# Designing a minibinder against a Flavobacterium DUF4142 protein

The target is a DUF4142 domain-containing protein from Flavobacterium.

Target sequence: MKKVPFRKSLLATALFASIAFTSCKNETATVDSKEVAEEQNETAVENAKVVLNEAEDNSKVFIDLAEFELAQKELAVLAQKRAVSPDVKNLAKKIAEGHTASLKELSEATKERGISVPTTLTADGMSQVEALDKKKGQEFDVEYIDKAITSHRDAIQKYQGEASKVKDPEVKAWLDKKVVDLQGHFDMINNLISKSRK

Starting binder sequence: NKEERYMIGKELIKLLKKYVDDPKNPEIKREFKDFLDEHFGDYTEDELRAFLKEQFPANGFALTPPQIDVIVKLILIVMAQ

The two are predicted to dock like this:
């Protein structure tokens, strides 16, 4: 028995829909079979668009975020040990705790979605830690704060942009929350900078 | 071969996304339909479903069986036009 191409079966289905509409509605006089077919095609497009958004794999966004979170955690851990200013040490402690918590959330979210992310410092993150570790005294504190404020500002802009482009509403909501968390860190860093200028 | 299937799958997903984002663009629709006819014109529905099950995950999309059926339906509608 030969296989019948689905294209022929689909055409038969489309003709069926035409007949059903012309017999059921009389409000506008007639329901045009061309308009019925066009509406069904538009519905199929919209359904496919929804499916693609729901099935979209956001691996790169999560990988980049994990890389960022790992680097910020390790820079803050280093600053907690090496900073001279008690205020910088205290800030670094809070930032390290925040990124540690964020990494746990990220691990859960990516595991649920079947996404593999870095769990240890990447080459870029290691380079950042090594560059900061070469600084000493107040120069260390200045460098850490400058790196922290710049990195958080850049990340906020990046992940706001990613959230605006992501089509999966659950991923969008998750990224929006992450931006709020990063804004909290940015505000703490900025407040410390403002106090130091006085 | 597997490399050819991957490249065809990658292009299918690219053109599919382009089409659903701007379905009334006649150039985009023509490009998508021409691609479908060239590579999938002799496919049965079951063969198309199997290809999608293989190539969507390979290209970063995790589809359930009902979601695959939604995409199959759209592809067959476009090819019928």
């Amino acid at each position: 028995m030969k296989k019948v191409p689905f294209r022929k079966s689909l055409l038969a289905t489309a003709l069926f829909a035409s007949i059903a509409f012309t017999s059921c509605k009389n409000e506008t006089a007639t329901v045009d079979s061309k308009e019925v077919a066009e509406e069904q095609n538009e519905t199929a497009v919209e359904n496919a668009k929804v499916v693609l958004n729901e099935a979209e794999d956001n691996s790169k966004v999560f990988i980049d975020l994990a890389e960022f979170e790992l680097a910020q955690k390790e820079l803050a851990v280093l600053a907690q040990k090496r900073a001279v200013s008690p205020d910088v040490k205290n800030l670094a402690k809070k930032i390290a705790e925040g990124h540690t918590a964020s990494l746990k959330e990220l691990s859960e979210a990516t595991k649920e979605r079947g996404i593999s992310v870095p769990t240890t410092l990447t080459a870029d993150g290691m380079s950042q830690v090594e560059a900061l570790d070469k600084k000493k005294g107040q120069e260390f504190d200045v460098e850490y704060i400058d790196k922290a404020i710049t990195s958080h500002r850049d990340a906020i802009q990046k992940y706001q942009g990613e959230a605006s482009k992501v089509k999966d509403p659950e991923v969008k909501a998750w990224l929006d929350k992450k931006v709020v968390d990063l804004q909290g860190h940015f505000d703490m860093i900025n407040n410390l900078i403002s106090k130091s200028r006085k | 071969n597997k490399e050819e299937r991957y490249m065809i799958g990658k292009e299918l997903i690219k053109l599919l996304k382009k089409y659903v984002d701007d379905p009334k663009n006649p150039e985009i629709k023509r490009e998508f339909k021409d691609f479908l006819d060239e590579h999938f014109g002799d496919y049965t529905e079951d063969e198309l479903r199997a290809f999608l099950k293989e190539q969507f995950p390979a290209n970063g999309f995790a589809l359930t069986p009902p979601q695959i059926d939604v995409i199959v339906k759209l592809i067959l509608i476009v090819m019928a036009q």

All structures and binding effects described here are inferred by computation, not observed in experiments.

## The loop before helix 4 and its surroundings

Variant 1 makes the binder mutations Y19→W, D37→L, F61→Y and Q81→E. In the starting design, Y19 rests on target V45 and loop residue F61 on target L52, A55 and E56, while D37 and Q81 make little or no contact. The mutated interface is predicted to be less stable. No reliable binding pose emerges, so the cause cannot be traced.

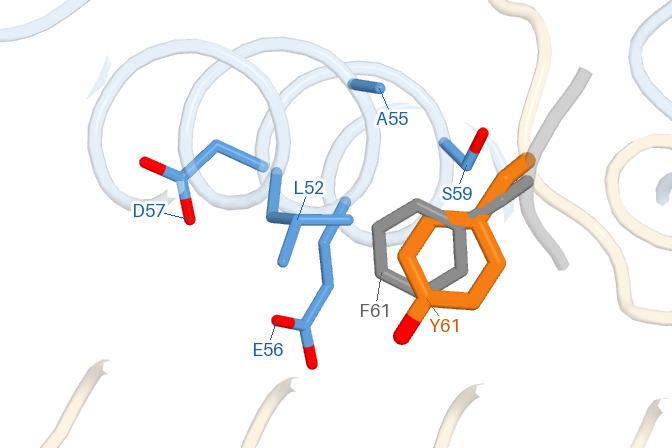
F61→Y near target L52, A55 and E56, with the old side chain gray, the new one orange and target residues blue. Throughout, dashed lines are the polar contacts of just the one model drawn; the text goes by what most predictions agree on, which may be fewer bonds.

Variant 2 combines F61→W, at the same loop contact, with M79→L, away from the interface. It is predicted to perform like the starting design. The pose shifts, but W61 touches the same residues as F61, suggesting that a larger ring adds little.

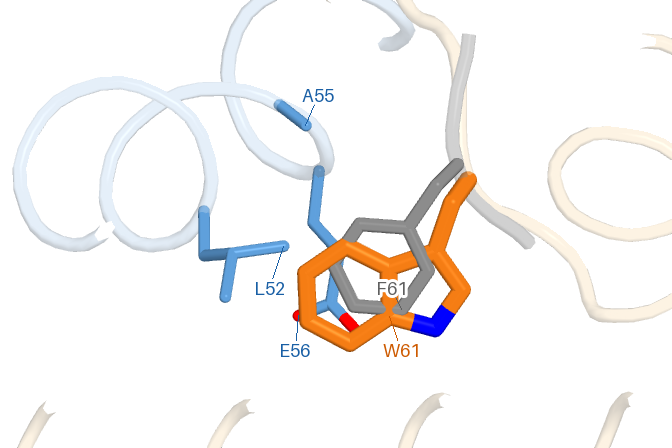
F61→W beside target L52, A55 and E56.

Variant 3 introduces T44→L and E45→M at the start of helix 3, where the old residues graze target K3 and F6. Its computed binding is indistinguishable from the start. L44 now lies against target K3, V4 and P5, and M45 against F6. Covering the target's possibly flexible N-terminus seems to earn little.

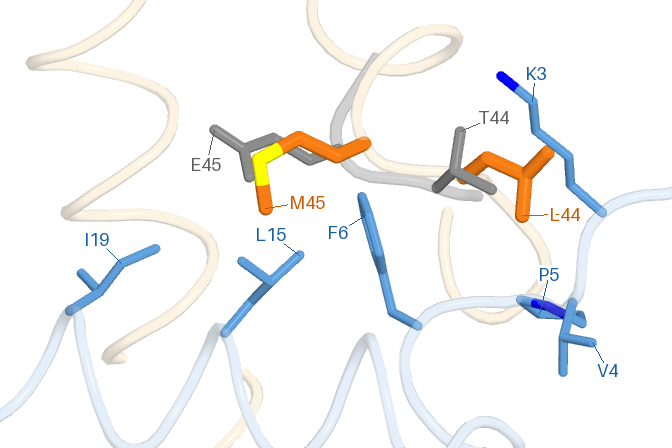
T44→L and E45→M near target K3, V4, P5 and F6.

Variant 4 pairs P57→K, at a helix 3 position with no steady contact, with F61→L, replacing the ring on target L52, A55 and E56. The modelled interface is more stable, and both mutations are kept. L61 retains target A55 and E56, while K57 brushes E112 and R113. Binder G60 gains a backbone hydrogen bond to target R113, and T64 meets target D168. Removing proline may let the loop settle differently, though either mutation could be responsible.

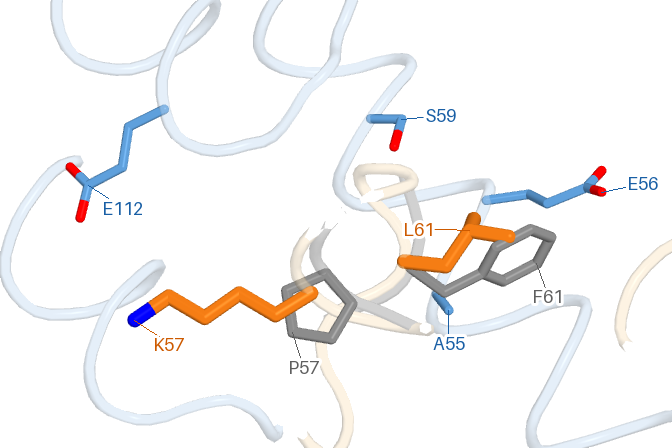
F61→L and P57→K with target A55, E56, S59 and E112.

Variant 5 tests T64→K and I77→H. Loop residue T64 sits on target D168, and I77 in helix 4 skims target N41 and A44. The binder is expected to perform like variant 4, which remains the best design so far. H77 hydrogen-bonds to target N41, and K64 forms a salt bridge with E170. Repulsion from nearby target R113 and lost hydrogen bonds elsewhere may cancel these gains.

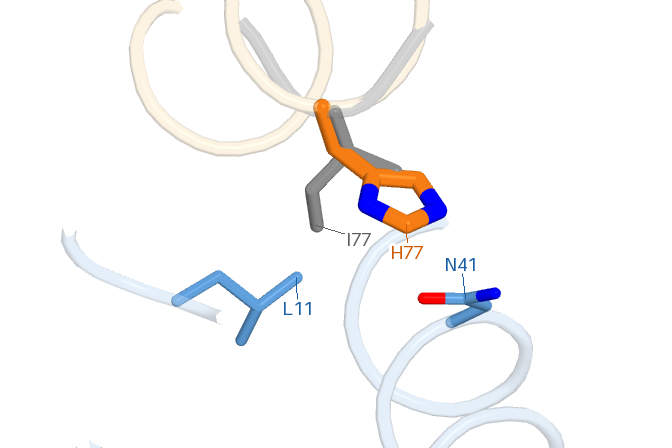
I77→H beside target N41.

Variant 6 makes G60→Y and Q81→L. The G60 backbone hydrogen-bonds to target S59 and R113, and terminal Q81 grazes N41. Predicted binding is inferior to variant 4. Y60 reaches target S116 but gives up the R113 bond, and binder T64 leaves target D168. Glycine may allow a loop shape that other residues strain to adopt.

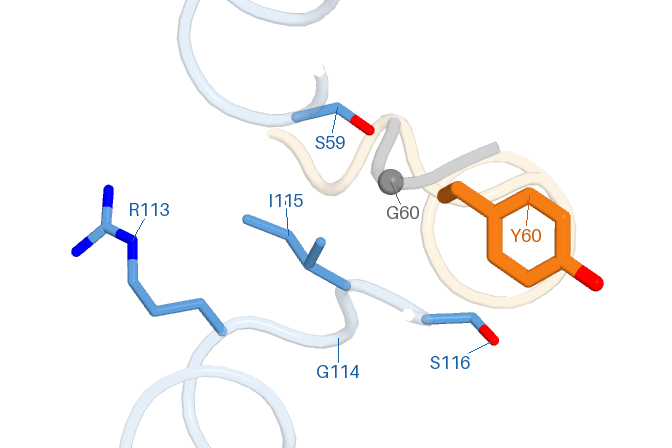
G60→Y near target S59, R113 and S116.

Variant 7 brings K17→N, V20→Y, N59→G and L61→F. In helix 1, K17 forms a salt bridge with target E56 and V20 fits against V45 and K49. N59 brushes the target's R113–G114 stretch, and L61 covers A55 and E56. The interface is predicted to be far less stable, with no dependable pose. Losing the salt bridge and crowding the valine site are both possible causes.

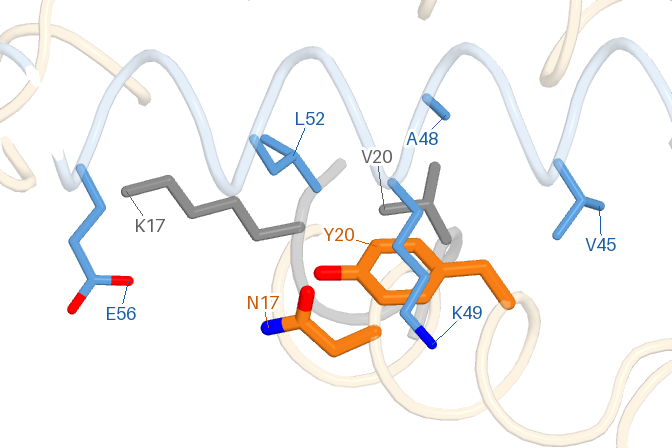
V20→Y and K17→N near target V45, K49 and E56.

## Helix 4 and the target's helical face

Variant 8 combines N59→T, at that light contact with target R113 and G114, with L74→I. L74 in helix 4 nestles against target A44, V45 and A48. The binder is computed to underperform variant 4. I74 loses target A48, perhaps because branching near the backbone shortens its reach, while T59 only grazes G114.

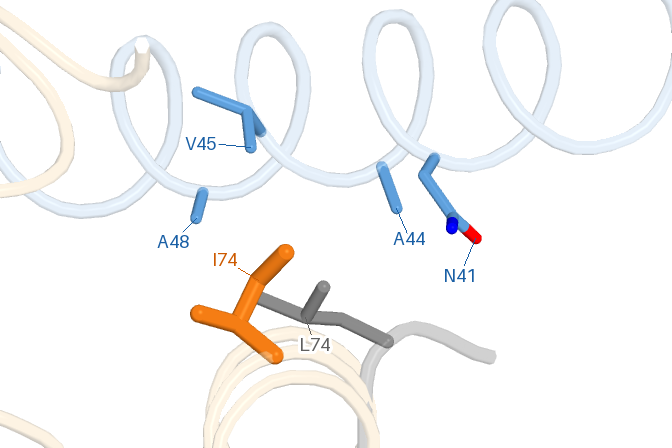
L74→I with target A44, V45 and A48.

Variant 9 shortens two side chains with L63→V and I77→V. L63 rests on target V51, and I77 skims N41 and A44. Modelled binding is inferior to variant 4. V77 settles against target N41, but V63 hardly reaches V51 and binder T64 leaves target D168. Looser packing around the loop may be the cost.

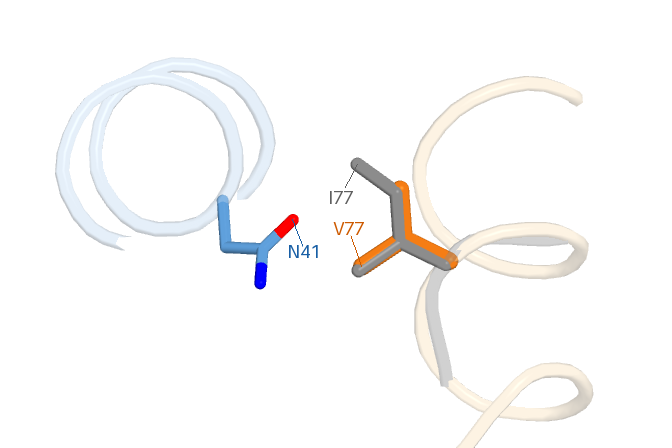
I77→V beside target N41.

Variant 10 makes A58→L and L63→F. A58 lightly touches target R113 and G114, and L63 lies on V51. The predicted interface is much less stable. F63 spreads across target V51, L52 and A55, and L58 forms a backbone bond with G114. However, binder F56, G60 and L61 lose their contacts with target L52, S59 and E56, respectively. The added bulk seems to displace its neighbors.

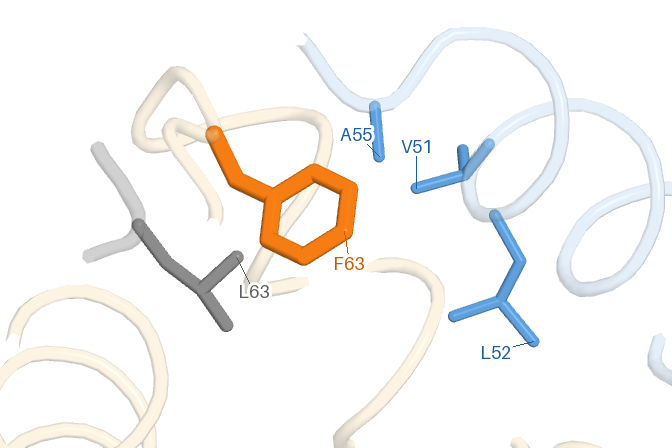
L63→F against target V51, L52 and A55.

Variant 11 introduces L52→V and Q67→M. The binder's own L52, in helix 3, has no steady target contact, while Q67 in helix 4 touches target V51 and hydrogen-bonds to E54. This binder is predicted to outperform variant 4 and becomes the best design so far. M67 lies across target V51, E54 and A55, and binder I71 regains target L52. A flexible nonpolar chain probably suits this patch better than an amide, although V52 could help indirectly.

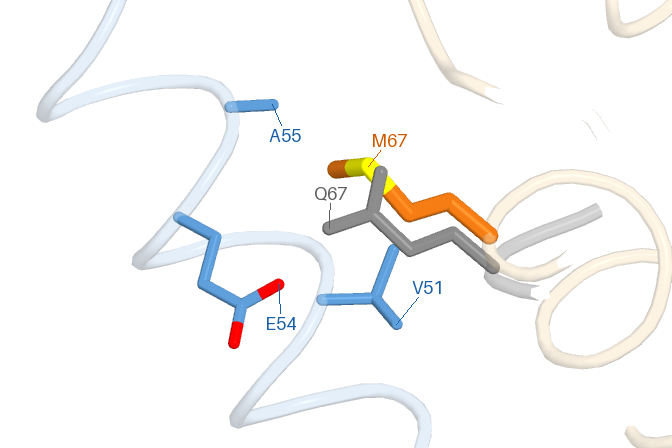
Q67→M against target V51, E54 and A55.

Variant 12 carries Y19→T, G60→F, L63→F and M67→A. Y19 covers target V45, the G60 backbone bonds to S59, R113 and G114, L63 skims V51 and A55, and M67 spans V51, E54 and A55. Computed binding is far inferior to variant 11. T19 and A67 cover less of the target, F63 makes no steady contact, and F60 trades the R113 and G114 bonds for packing on target G114, I115 and S116. That packing apparently cannot repay the combined losses.

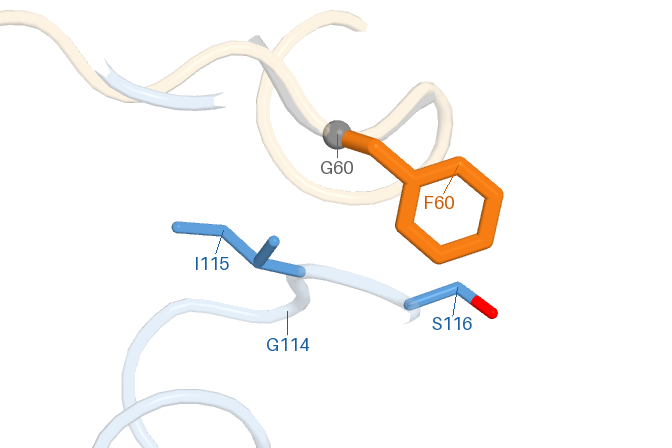
G60→F beside target G114, I115 and S116.

Variant 13 makes K17→R, N59→F, G60→S and L61→M. K17 pairs with target E56, N59 grazes G114, G60 makes the same backbone bonds, and L61 rests on A55 and E56. The modelled interface is less stable than in variant 11. R17 and M61 preserve the old contacts, and F59 finds no partner. S60 bonds to target S116 but lets go of R113 and G114, again suggesting that glycine suits this loop.

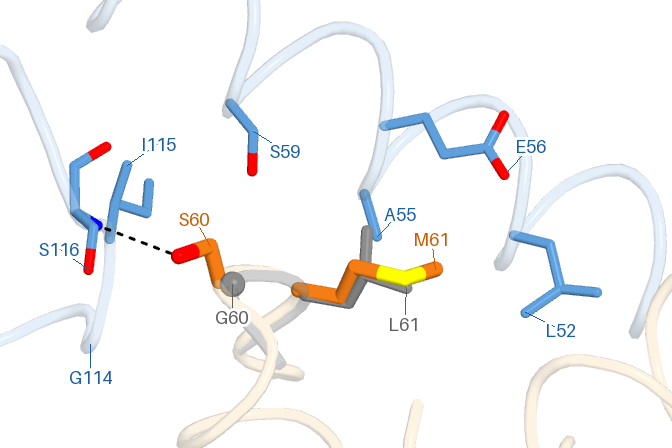
G60→S and L61→M near target A55, E56, S59 and S116.

Variant 14 combines D21→E, K57→E, L74→N and Q81→N. D21 forms a salt bridge with target K49, K57 brushes E112 through G114, L74 covers A44, V45 and A48, and Q81 hydrogen-bonds to N41. The binder is predicted to fall far short of variant 11. The salt bridge and the N41 bond disappear, and E57 makes only glancing contacts. N74 hydrogen-bonds to the target backbone but stops packing on V45 and A48, probably a poor exchange on a nonpolar surface.

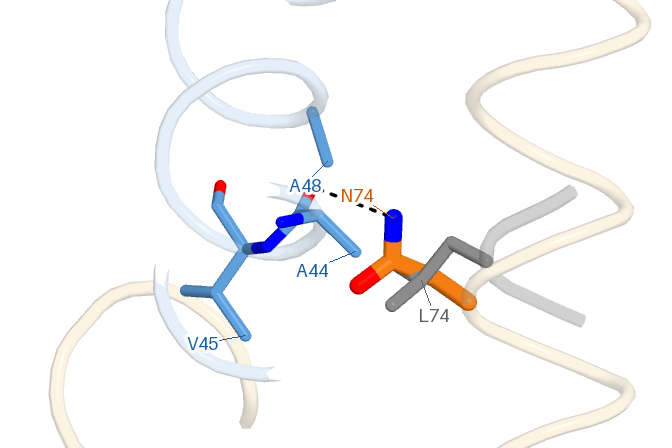
L74→N with target A44, V45 and A48.

Variant 15 tests M67→Y and Q81→L, replacing the methionine on target V51, E54 and A55 and the glutamine bonded to N41. Its predicted binding is inferior to variant 11. Y67 misses target A55, and L81 loses contact. The rigid ring may follow the surface less well than methionine.

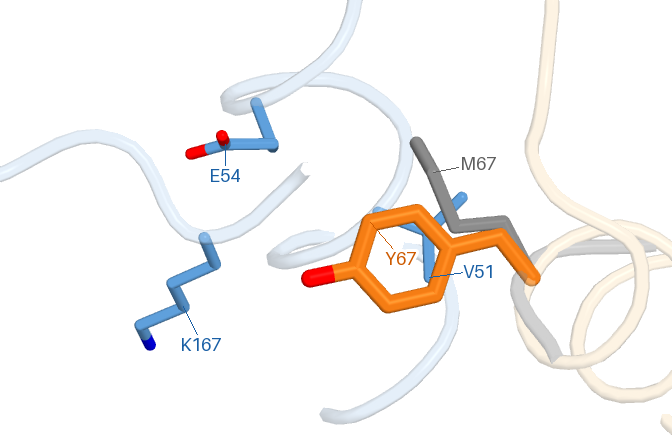
M67→Y near target V51 and E54.

## The acidic edge around target E112 and E170

Variant 16 makes K24→M and K57→Y. Loop residue K24 grazes target E42, and K57 brushes E112, R113 and G114. The computed interface is far less stable than in variant 11. M24 makes no steady contact, Y57 rests on target E112, and binder M67 loses target A55. Removing positive charges near glutamates may matter, but these modest contact changes do not explain so large a drop.

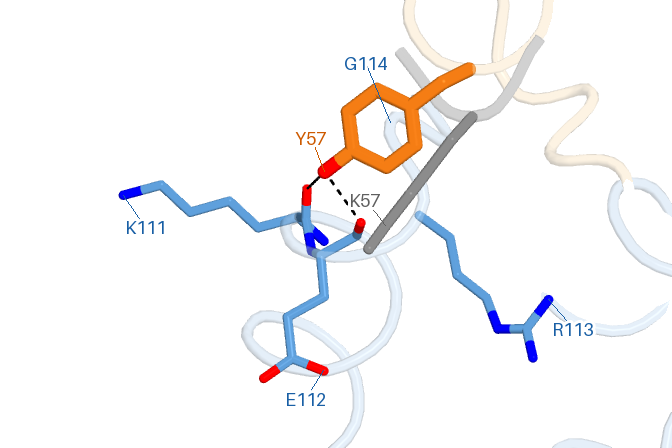
K57→Y beside target E112 and R113.

Variant 17 introduces N1→S, D21→N, D42→G and A62→K. N1 and D42 have no steady contacts, D21 pairs with target K49, and loop residue A62 skims A55, R113 and D168. The binder is predicted to outperform variant 11, and all four mutations are kept. K62 forms salt bridges with target E112 and E170 and lies against R113 despite their like charges. These bridges plausibly outweigh the lost K49 pairing, though K62 is never tested alone.

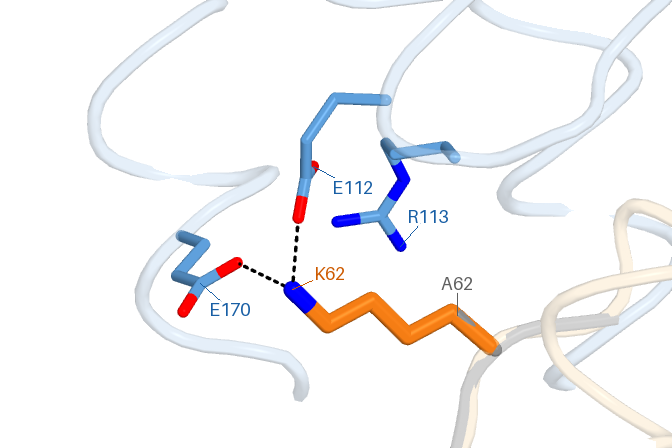
A62→K among target E112, R113 and E170.

## What the target asks of a binder

Variant 17 is the best design overall, predicted to bind far better than the start and with a confidently modelled interface. It carries N1→S, D21→N, D42→G, L52→V, P57→K, F61→L, A62→K and Q67→M.

Final binder sequence: SKEERYMIGKELIKLLKKYVNDPKNPEIKREFKDFLDEHFGGYTEDELRAFVKEQFKANGLKLTPPMIDVIVKLILIVMAQ

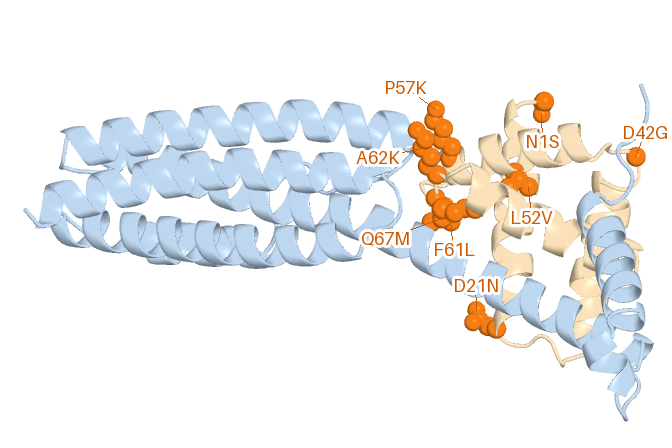
The final complex, with the target pale blue, the binder pale orange and side chains that differ from the start as orange spheres.

The predictions favor nonpolar packing along the target helix from A44 to A55. Binder M67, V70, I71 and L74 supply it from helix 4, supported by L16, Y19, V20, P23, F56 and L61. Flexible methionine appears to suit position 67, and leucine position 74. Around this core, the models favor binder lysines at 17, 57 and 62, facing target E56, E112 and E170, and a glycine at 60 whose backbone bonds to target S59 and G114.

Because mutations come in groups, the cautions are inferences. The predictions argue for keeping G60 and K57, and against a ring at 63 or 67, a shorter side chain at 63 or 67, and a polar or β-branched residue at 74. Extra contact with the target's N-terminus brings no predicted benefit.